User: The target is a DUF4936 family protein from Pseudomonadota, possibly just one domain of it.

Target sequence: MTDLYVYYRVARPRLTEARAAAAAVLDTMAASSGVTGTLHQRADDALTWMEVYRNIPDADPFLVTLDAAVDAAGLMACLDGERHVERFILCA

Starting nanobody: QVQLVESGGGLVQAGGSLRLSCAASGSDFSFDSLGWYRQAPGKQRELVATINSGGRTYYADSVKGRFTISRDNAKNTVYLQMNSLKPEDTAVYYCRHTEGRFGIITDYWGQGTQVTVSS

The predicted pose of the binder on its target:
Amino acid sequence: MTDLYVYYRVARPRLTEARAAAAAVLDTMAASSGVTGTLHQRADDALTWMEVYRNIPDADPFLVTLDAAVDAAGLMACLDGERHVERFILCA
Amino acid sequence: QVQLVESGGGLVQAGGSLRLSCAASGSDFSFDSLGWYRQAPGKQRELVATINSGGRTYYADSVKGRFTISRDNAKNTVYLQMNSLKPEDTAVYYCRHTEGRFGIITDYWGQGTQVTVSS
């Protein structure tokens, strides 16, 4: 089981569009994988967001589907820079 | 301290080509995102192209099909091949490196290299 932490900086003029696009990404992933993600903003920087996806059985196909959902929602056009992904597993 | 040094700018006729290079030096750091931005006089800095650690590229619509971004990880260097240059490509071109760790995104910018395209 893998947890994914996905974070990025949003372009301020695109904030409303970014919110809609990120919501669409989370919805797509819940529908396709059953994994319900959550969207957070950095407490000291409202333009740095984090998507958290927990308890992923197979991270590699999940990430392929996630990339497709991001492209379909047009999220990258709303960002200042790239999406950053970190993988964690529960300690035994 | 990470330093980014751009090179390859200059004066070129419309329809010509230039290749920009950006070399990273200083501390060891892993590349999450490498990119090129440009700023024309009186305009805001705009994205030109990015390439991530997995090799995935993104291009602004205004340069798609004409510009190609690439990276050489062994040299810590990113390149921008610019073909079919137009006067509207005239700008200072900046290299940007970003890295992220646990919700912290750190930007490194070069000093810029001038590209001038004459008609």

Advisor: All structures and outcomes here are computed predictions, with no experimental check.

User: Numbering each chain sequentially, what does S33L/R101N do to the nanobody?

Advisor: Ser33 in CDR1 rests against target Glu82, and Arg101 in CDR3 makes a backbone hydrogen bond to target Tyr7. The pair is predicted to impair binding, so the starting design remains the reference. No reliable pose emerges, and neither mutation can be blamed separately.

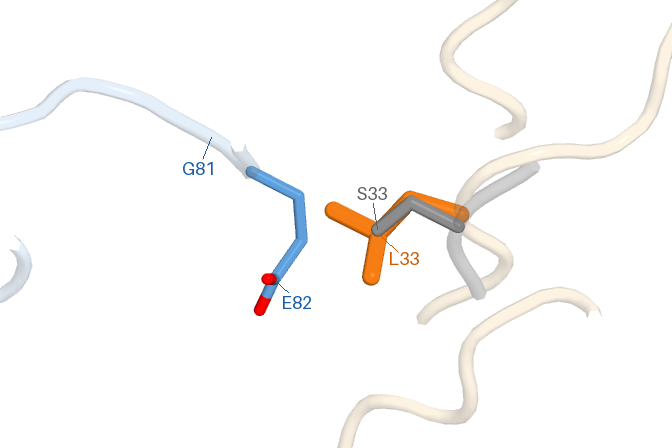
S33L beside target Gly81 and Glu82, with the old side chain gray, the new one orange and target residues blue. Here and below, any dashes link polar atoms that lie close in one sampled model; the text counts only contacts that most of the models share.

User: What about R101N/I105F?

Advisor: Besides Arg101, this replaces Ile105 in CDR3, which lies against target Tyr7, Tyr8, Arg9 and His84 and hydrogen-bonds to Arg9 through its backbone. The modelled interaction gets stronger, and this candidate becomes the reference.

Phe105 covers the same residues without that bond, while Asn101 only grazes Tyr7. Binder Phe102 gains packing on target Tyr5, Met50 and Glu86, though its hydrogen bond to Glu86 goes, as does binder Thr50's to target Glu82. Better aromatic packing on the target's strands may outweigh those losses, but the two mutations share the credit.

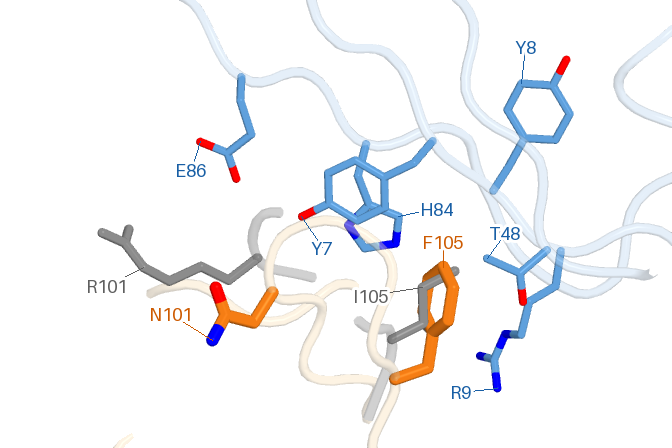
I105F and R101N with target Tyr7, Tyr8, Arg9, Thr48, His84 and Glu86.

User: How does G103A/D107Q fare?

Advisor: Both sit in CDR3, where Gly103 makes a backbone hydrogen bond to target Arg42 and Asp107 forms a salt bridge with target Arg9. Together they are predicted to be very harmful, leaving the pose uncertain. Removing the charge or restricting the flexible glycine backbone could each contribute.

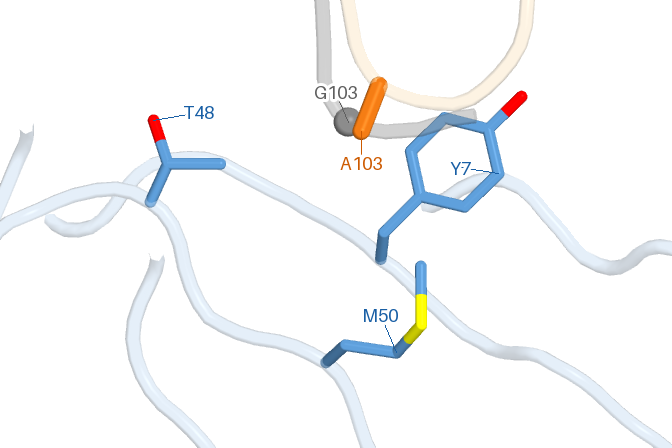
G103A near target Tyr7, Thr48 and Met50.

User: And G103N alone?

Advisor: This changes only the glycine bonded to target Arg42. The modelled interaction gets much weaker, with no dependable placement. Glycine can adopt backbone angles that other residues find costly, and this loop may rely on that freedom.

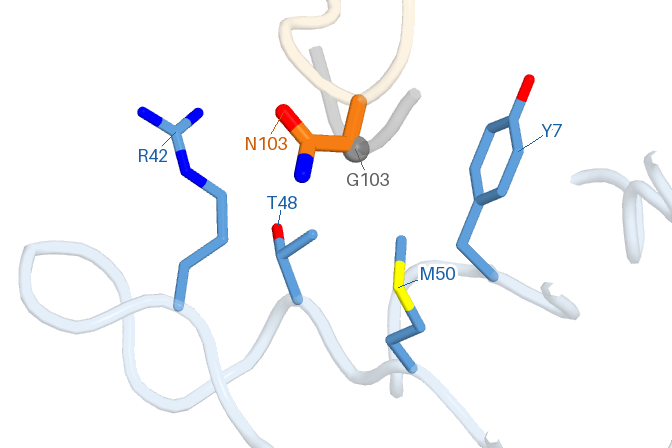
G103N with target Tyr7, Arg42, Thr48 and Met50.

User: What happens with F105V?

Advisor: Phe105 spans target Tyr7, Tyr8, Arg9 and His84. Valine is predicted to impair binding severely, and the nanobody has no clear pose. A short, branched side chain probably covers too little of this patch.

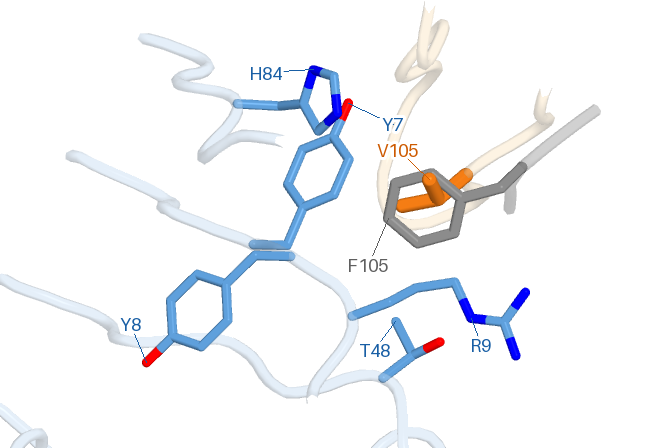
F105V with target Tyr7, Tyr8, Arg9, Thr48 and His84.

User: What does R96F do?

Advisor: Binder Arg96 in CDR3 forms a salt bridge with target Asp80 but also lies near the like-charged target Arg9. The swap is predicted to be very harmful, and no convincing complex forms. The bridge may be worth more than any relief from repulsion.

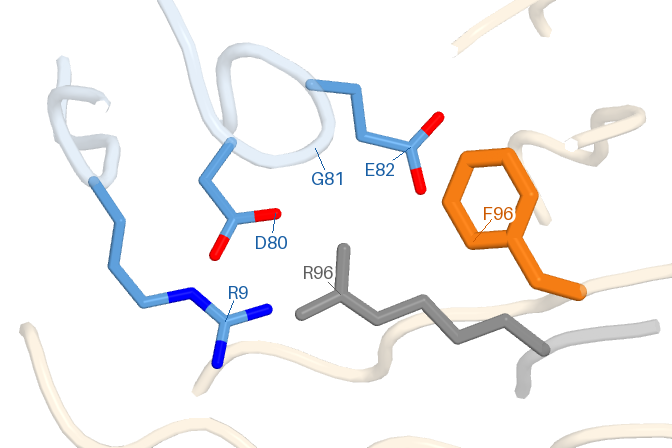
R96F near target Arg9, Asp80, Gly81 and Glu82.

User: How about G103F/F105I?

Advisor: This alters the glycine bonded to target Arg42 and the ring on the Tyr7 to Arg9 strand. The modelled interaction gets weaker, so the reference stands.

Phe103 packs against target Tyr5, Tyr7, Met50, Glu86 and Phe88 and makes a backbone bond to Tyr7, while Ile105 restores the one to Arg9. Binder Gly100 and Phe102 gain backbone bonds to target His84 and Glu86, respectively. However, Phe102 loses its contacts with Tyr5 and Tyr7, and binder Arg56 loses its salt bridge to target Asp67. The loop seems to accommodate the new ring by trading away existing contacts.

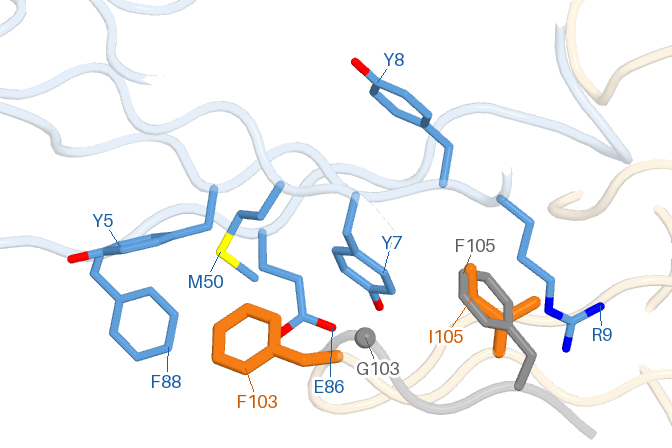
F105I and G103F with target Tyr5, Tyr7, Tyr8, Arg9, Met50, Glu86 and Phe88.

User: And R96G?

Advisor: This removes the side chain that pairs with target Asp80 near Arg9. Predicted binding suffers greatly, and the pose is unresolved. Since both a bulky and a tiny replacement fare badly, the lost charge pairing is a plausible common cause.

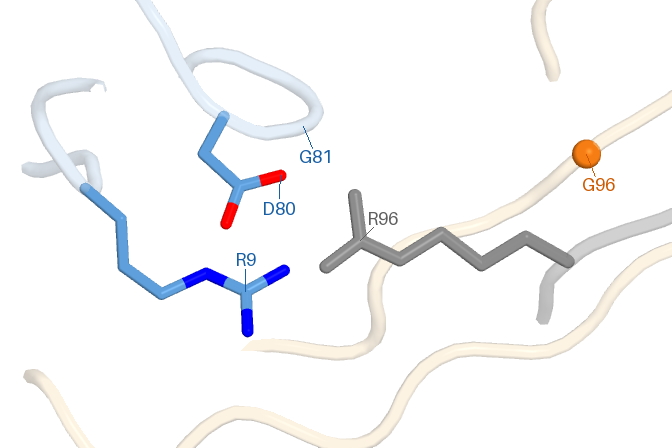
R96G near target Arg9, Asp80 and Gly81.

User: What about G103I?

Advisor: A branched, hydrophobic residue replaces the glycine that bonds to target Arg42. It is predicted to be very harmful, with no trustworthy pose. Polar asparagine fares similarly, which points toward loop geometry more than polarity.

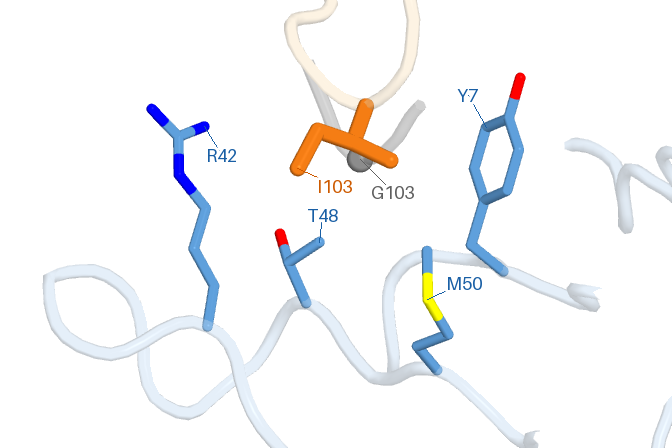
G103I with target Tyr7, Arg42, Thr48 and Met50.

User: What does I104E change?

Advisor: Ile104 in CDR3 only brushes target Arg42. Glutamate is predicted to improve binding and joins the reference. Glu104 makes just light contact with target Tyr7 and Arg42, while binder Phe105 gains packing on target Thr48. A negative charge may suit the nearby arginine, though no salt bridge appears in this candidate.

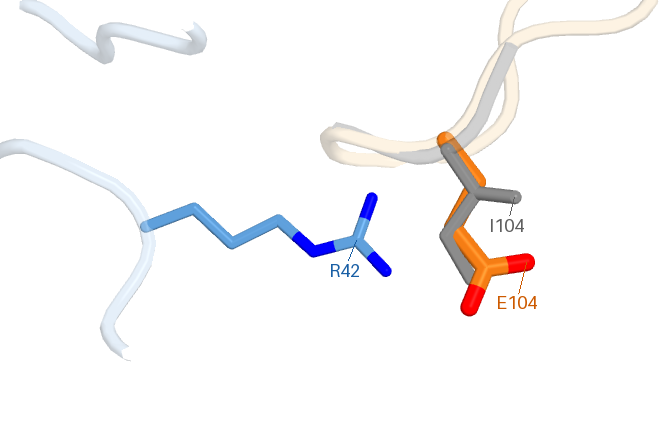
I104E beside target Arg42.

User: How does F105I do on that background?

Advisor: Phe105 now contacts target Tyr7, Tyr8, Arg9, Thr48 and His84. With isoleucine, the modelled interaction weakens sharply and the placement becomes unreliable. The starting design does dock with isoleucine, but in this loop the broader ring appears to matter.

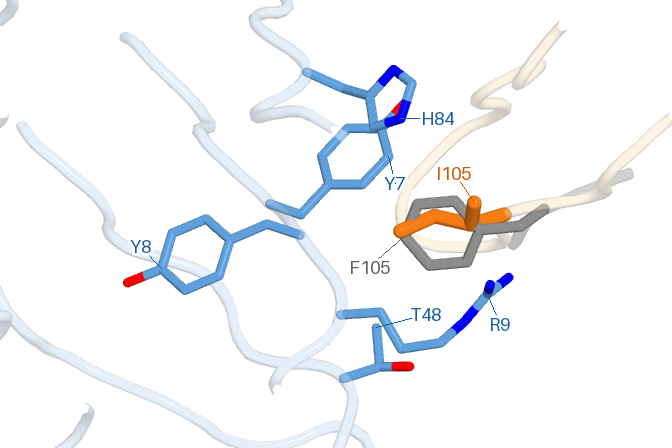
F105I with target Tyr7, Tyr8, Arg9, Thr48 and His84.

User: What about L34K/G103L?

Advisor: Leu34 in CDR1 skims target Glu82, and Gly103 bonds to target Arg42. This candidate is predicted to impair binding greatly and yields no settled pose. That fits the other Gly103 results, but position 34 usually faces the nanobody's core, so lysine could also be responsible.

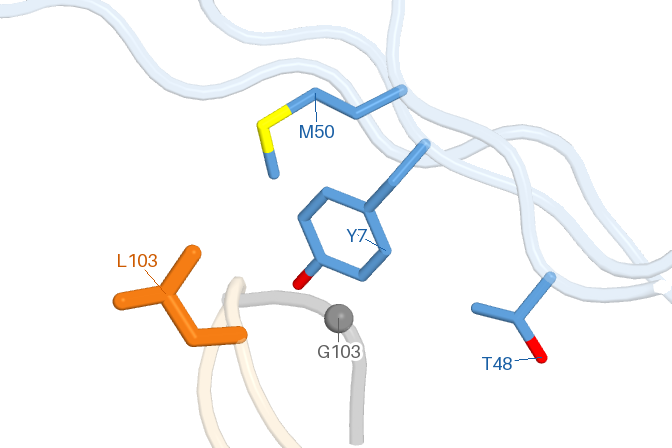
G103L near target Tyr7, Thr48 and Met50.

User: And G35D?

Advisor: Gly35 in CDR1 makes only marginal contact with target Glu82. Aspartate is predicted to be very harmful. Asp35 grazes target Gly81, binder Tyr37 gains a hydrogen bond to target Asp80, and binder Glu104 packs and forms a salt bridge with target Arg42. These gains don't explain the result. Crowding or repulsion beside the target's acidic loop might.

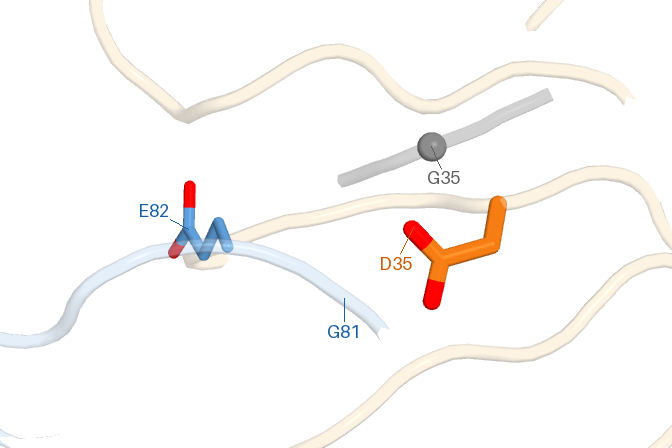
G35D beside target Gly81 and Glu82.

User: What about the opposite charge, G35R?

Advisor: This puts arginine in place of the same glycine next to target Glu82. The modelled interaction gets far weaker, and no credible pose remains. With both charges disfavored, limited room is the simpler inference.

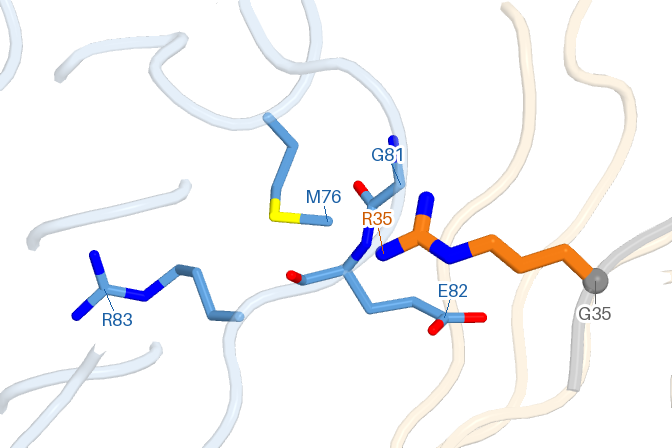
G35R laid onto the earlier design's pose, near target Met76, Gly81, Glu82 and Arg83.

User: What does F31R/F105I do?

Advisor: Phe31 in CDR1 has no consistent target contact, whereas Phe105 covers target Tyr7, Tyr8, Arg9, Thr48 and His84. The combination is predicted to impair binding heavily.

Arg31 finds no stable partner either. Ile105 makes its backbone bond to Arg9 but misses Thr48. Binder Arg96 gains packing on target Asp80, and binder Gly100 loses its bond to target Tyr7. Given the result for F105I alone, losing the ring could account for the decline.

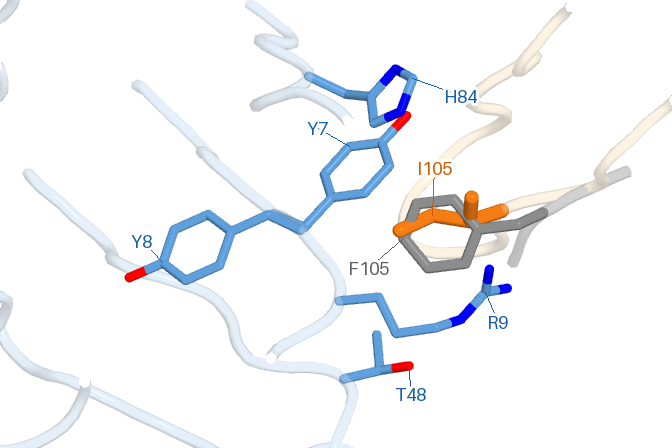
F105I, from the double mutant, with target Tyr7, Tyr8, Arg9, Thr48 and His84.

User: How about G100V?

Advisor: Gly100 in CDR3 hydrogen-bonds through its backbone to target Tyr7. Valine is predicted to be harmful. It packs on target Tyr7 and His84, and binder Glu104 gains a salt bridge to target Arg42, but the backbone bonds to Tyr7 from both position 100 and binder Asn101 disappear. The added packing apparently cannot compensate.

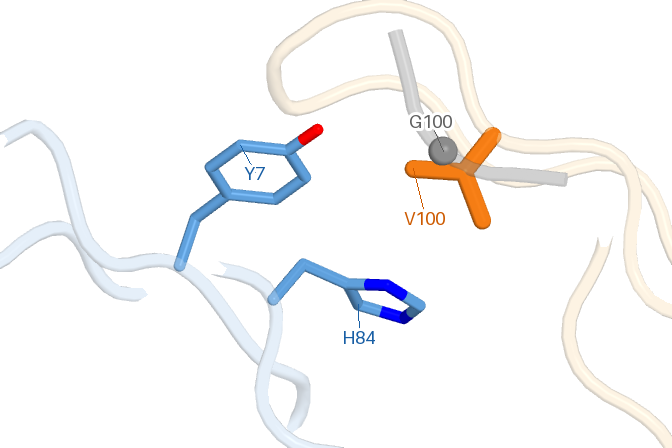
G100V with target Tyr7 and His84.

User: And G54R?

Advisor: Gly54 in CDR2 has no lasting contact with the target. The modelled interaction gets much stronger, making this the new reference. Arg54 packs against Leu63 and forms a salt bridge with Asp67, both in a target helix. Arginine probably suits this spot because its long stem can lie on the leucine while its charged tip reaches the aspartate.

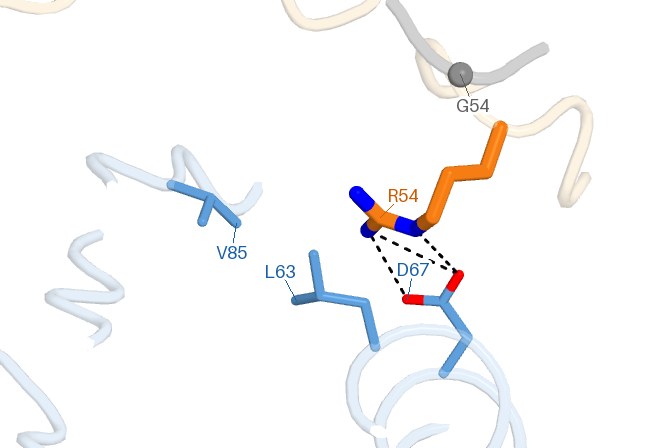
G54R with target Leu63, Asp67 and Val85.

User: Which design comes out best overall?

Advisor: That candidate, which carries G54R/R101N/I104E/I105F and is predicted to bind far better than the start.

Final nanobody: QVQLVESGGGLVQAGGSLRLSCAASGSDFSFDSLGWYRQAPGKQRELVATINSRGRTYYADSVKGRFTISRDNAKNTVYLQMNSLKPEDTAVYYCRHTEGNFGEFTDYWGQGTQVTVSS

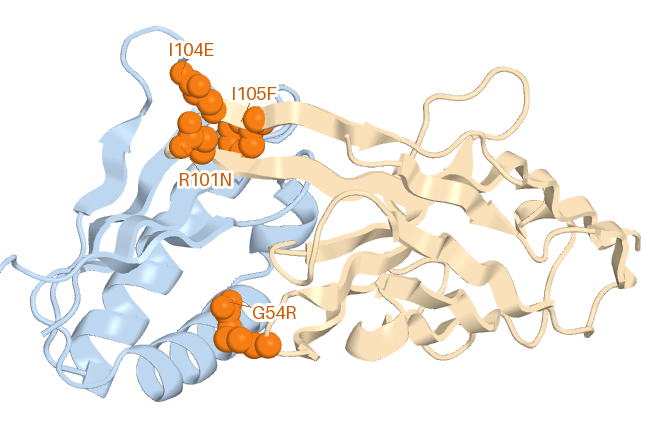
The final complex, with the target pale blue, the binder pale orange and side chains that differ from the start as orange spheres.

User: What does this target want from a binder?

Advisor: The predictions favor aromatic CDR3 side chains on the target's strands: Phe105 over Tyr7, Tyr8, Arg9, Thr48 and His84, and Phe102 over Tyr5, Met50, Glu86 and Phe88. They also favor glycine at binder positions 100 and 103, with backbone bonds to target Tyr7 and Arg42.

Around that core, complementary charges appear useful. Binder Arg54, Arg56 and Arg96 pair with target Asp67, Asp71 and Asp80, respectively, and binder Asp107 pairs with target Arg9. Glutamate is preferred to isoleucine at 104, near target Arg42.

The changes to avoid are smaller aliphatic residues at 105, loss of Arg96, charged side chains at 35, and replacement of Gly100 or Gly103. Extra contacts alone do not ensure better predicted binding, especially when they displace backbone hydrogen bonds.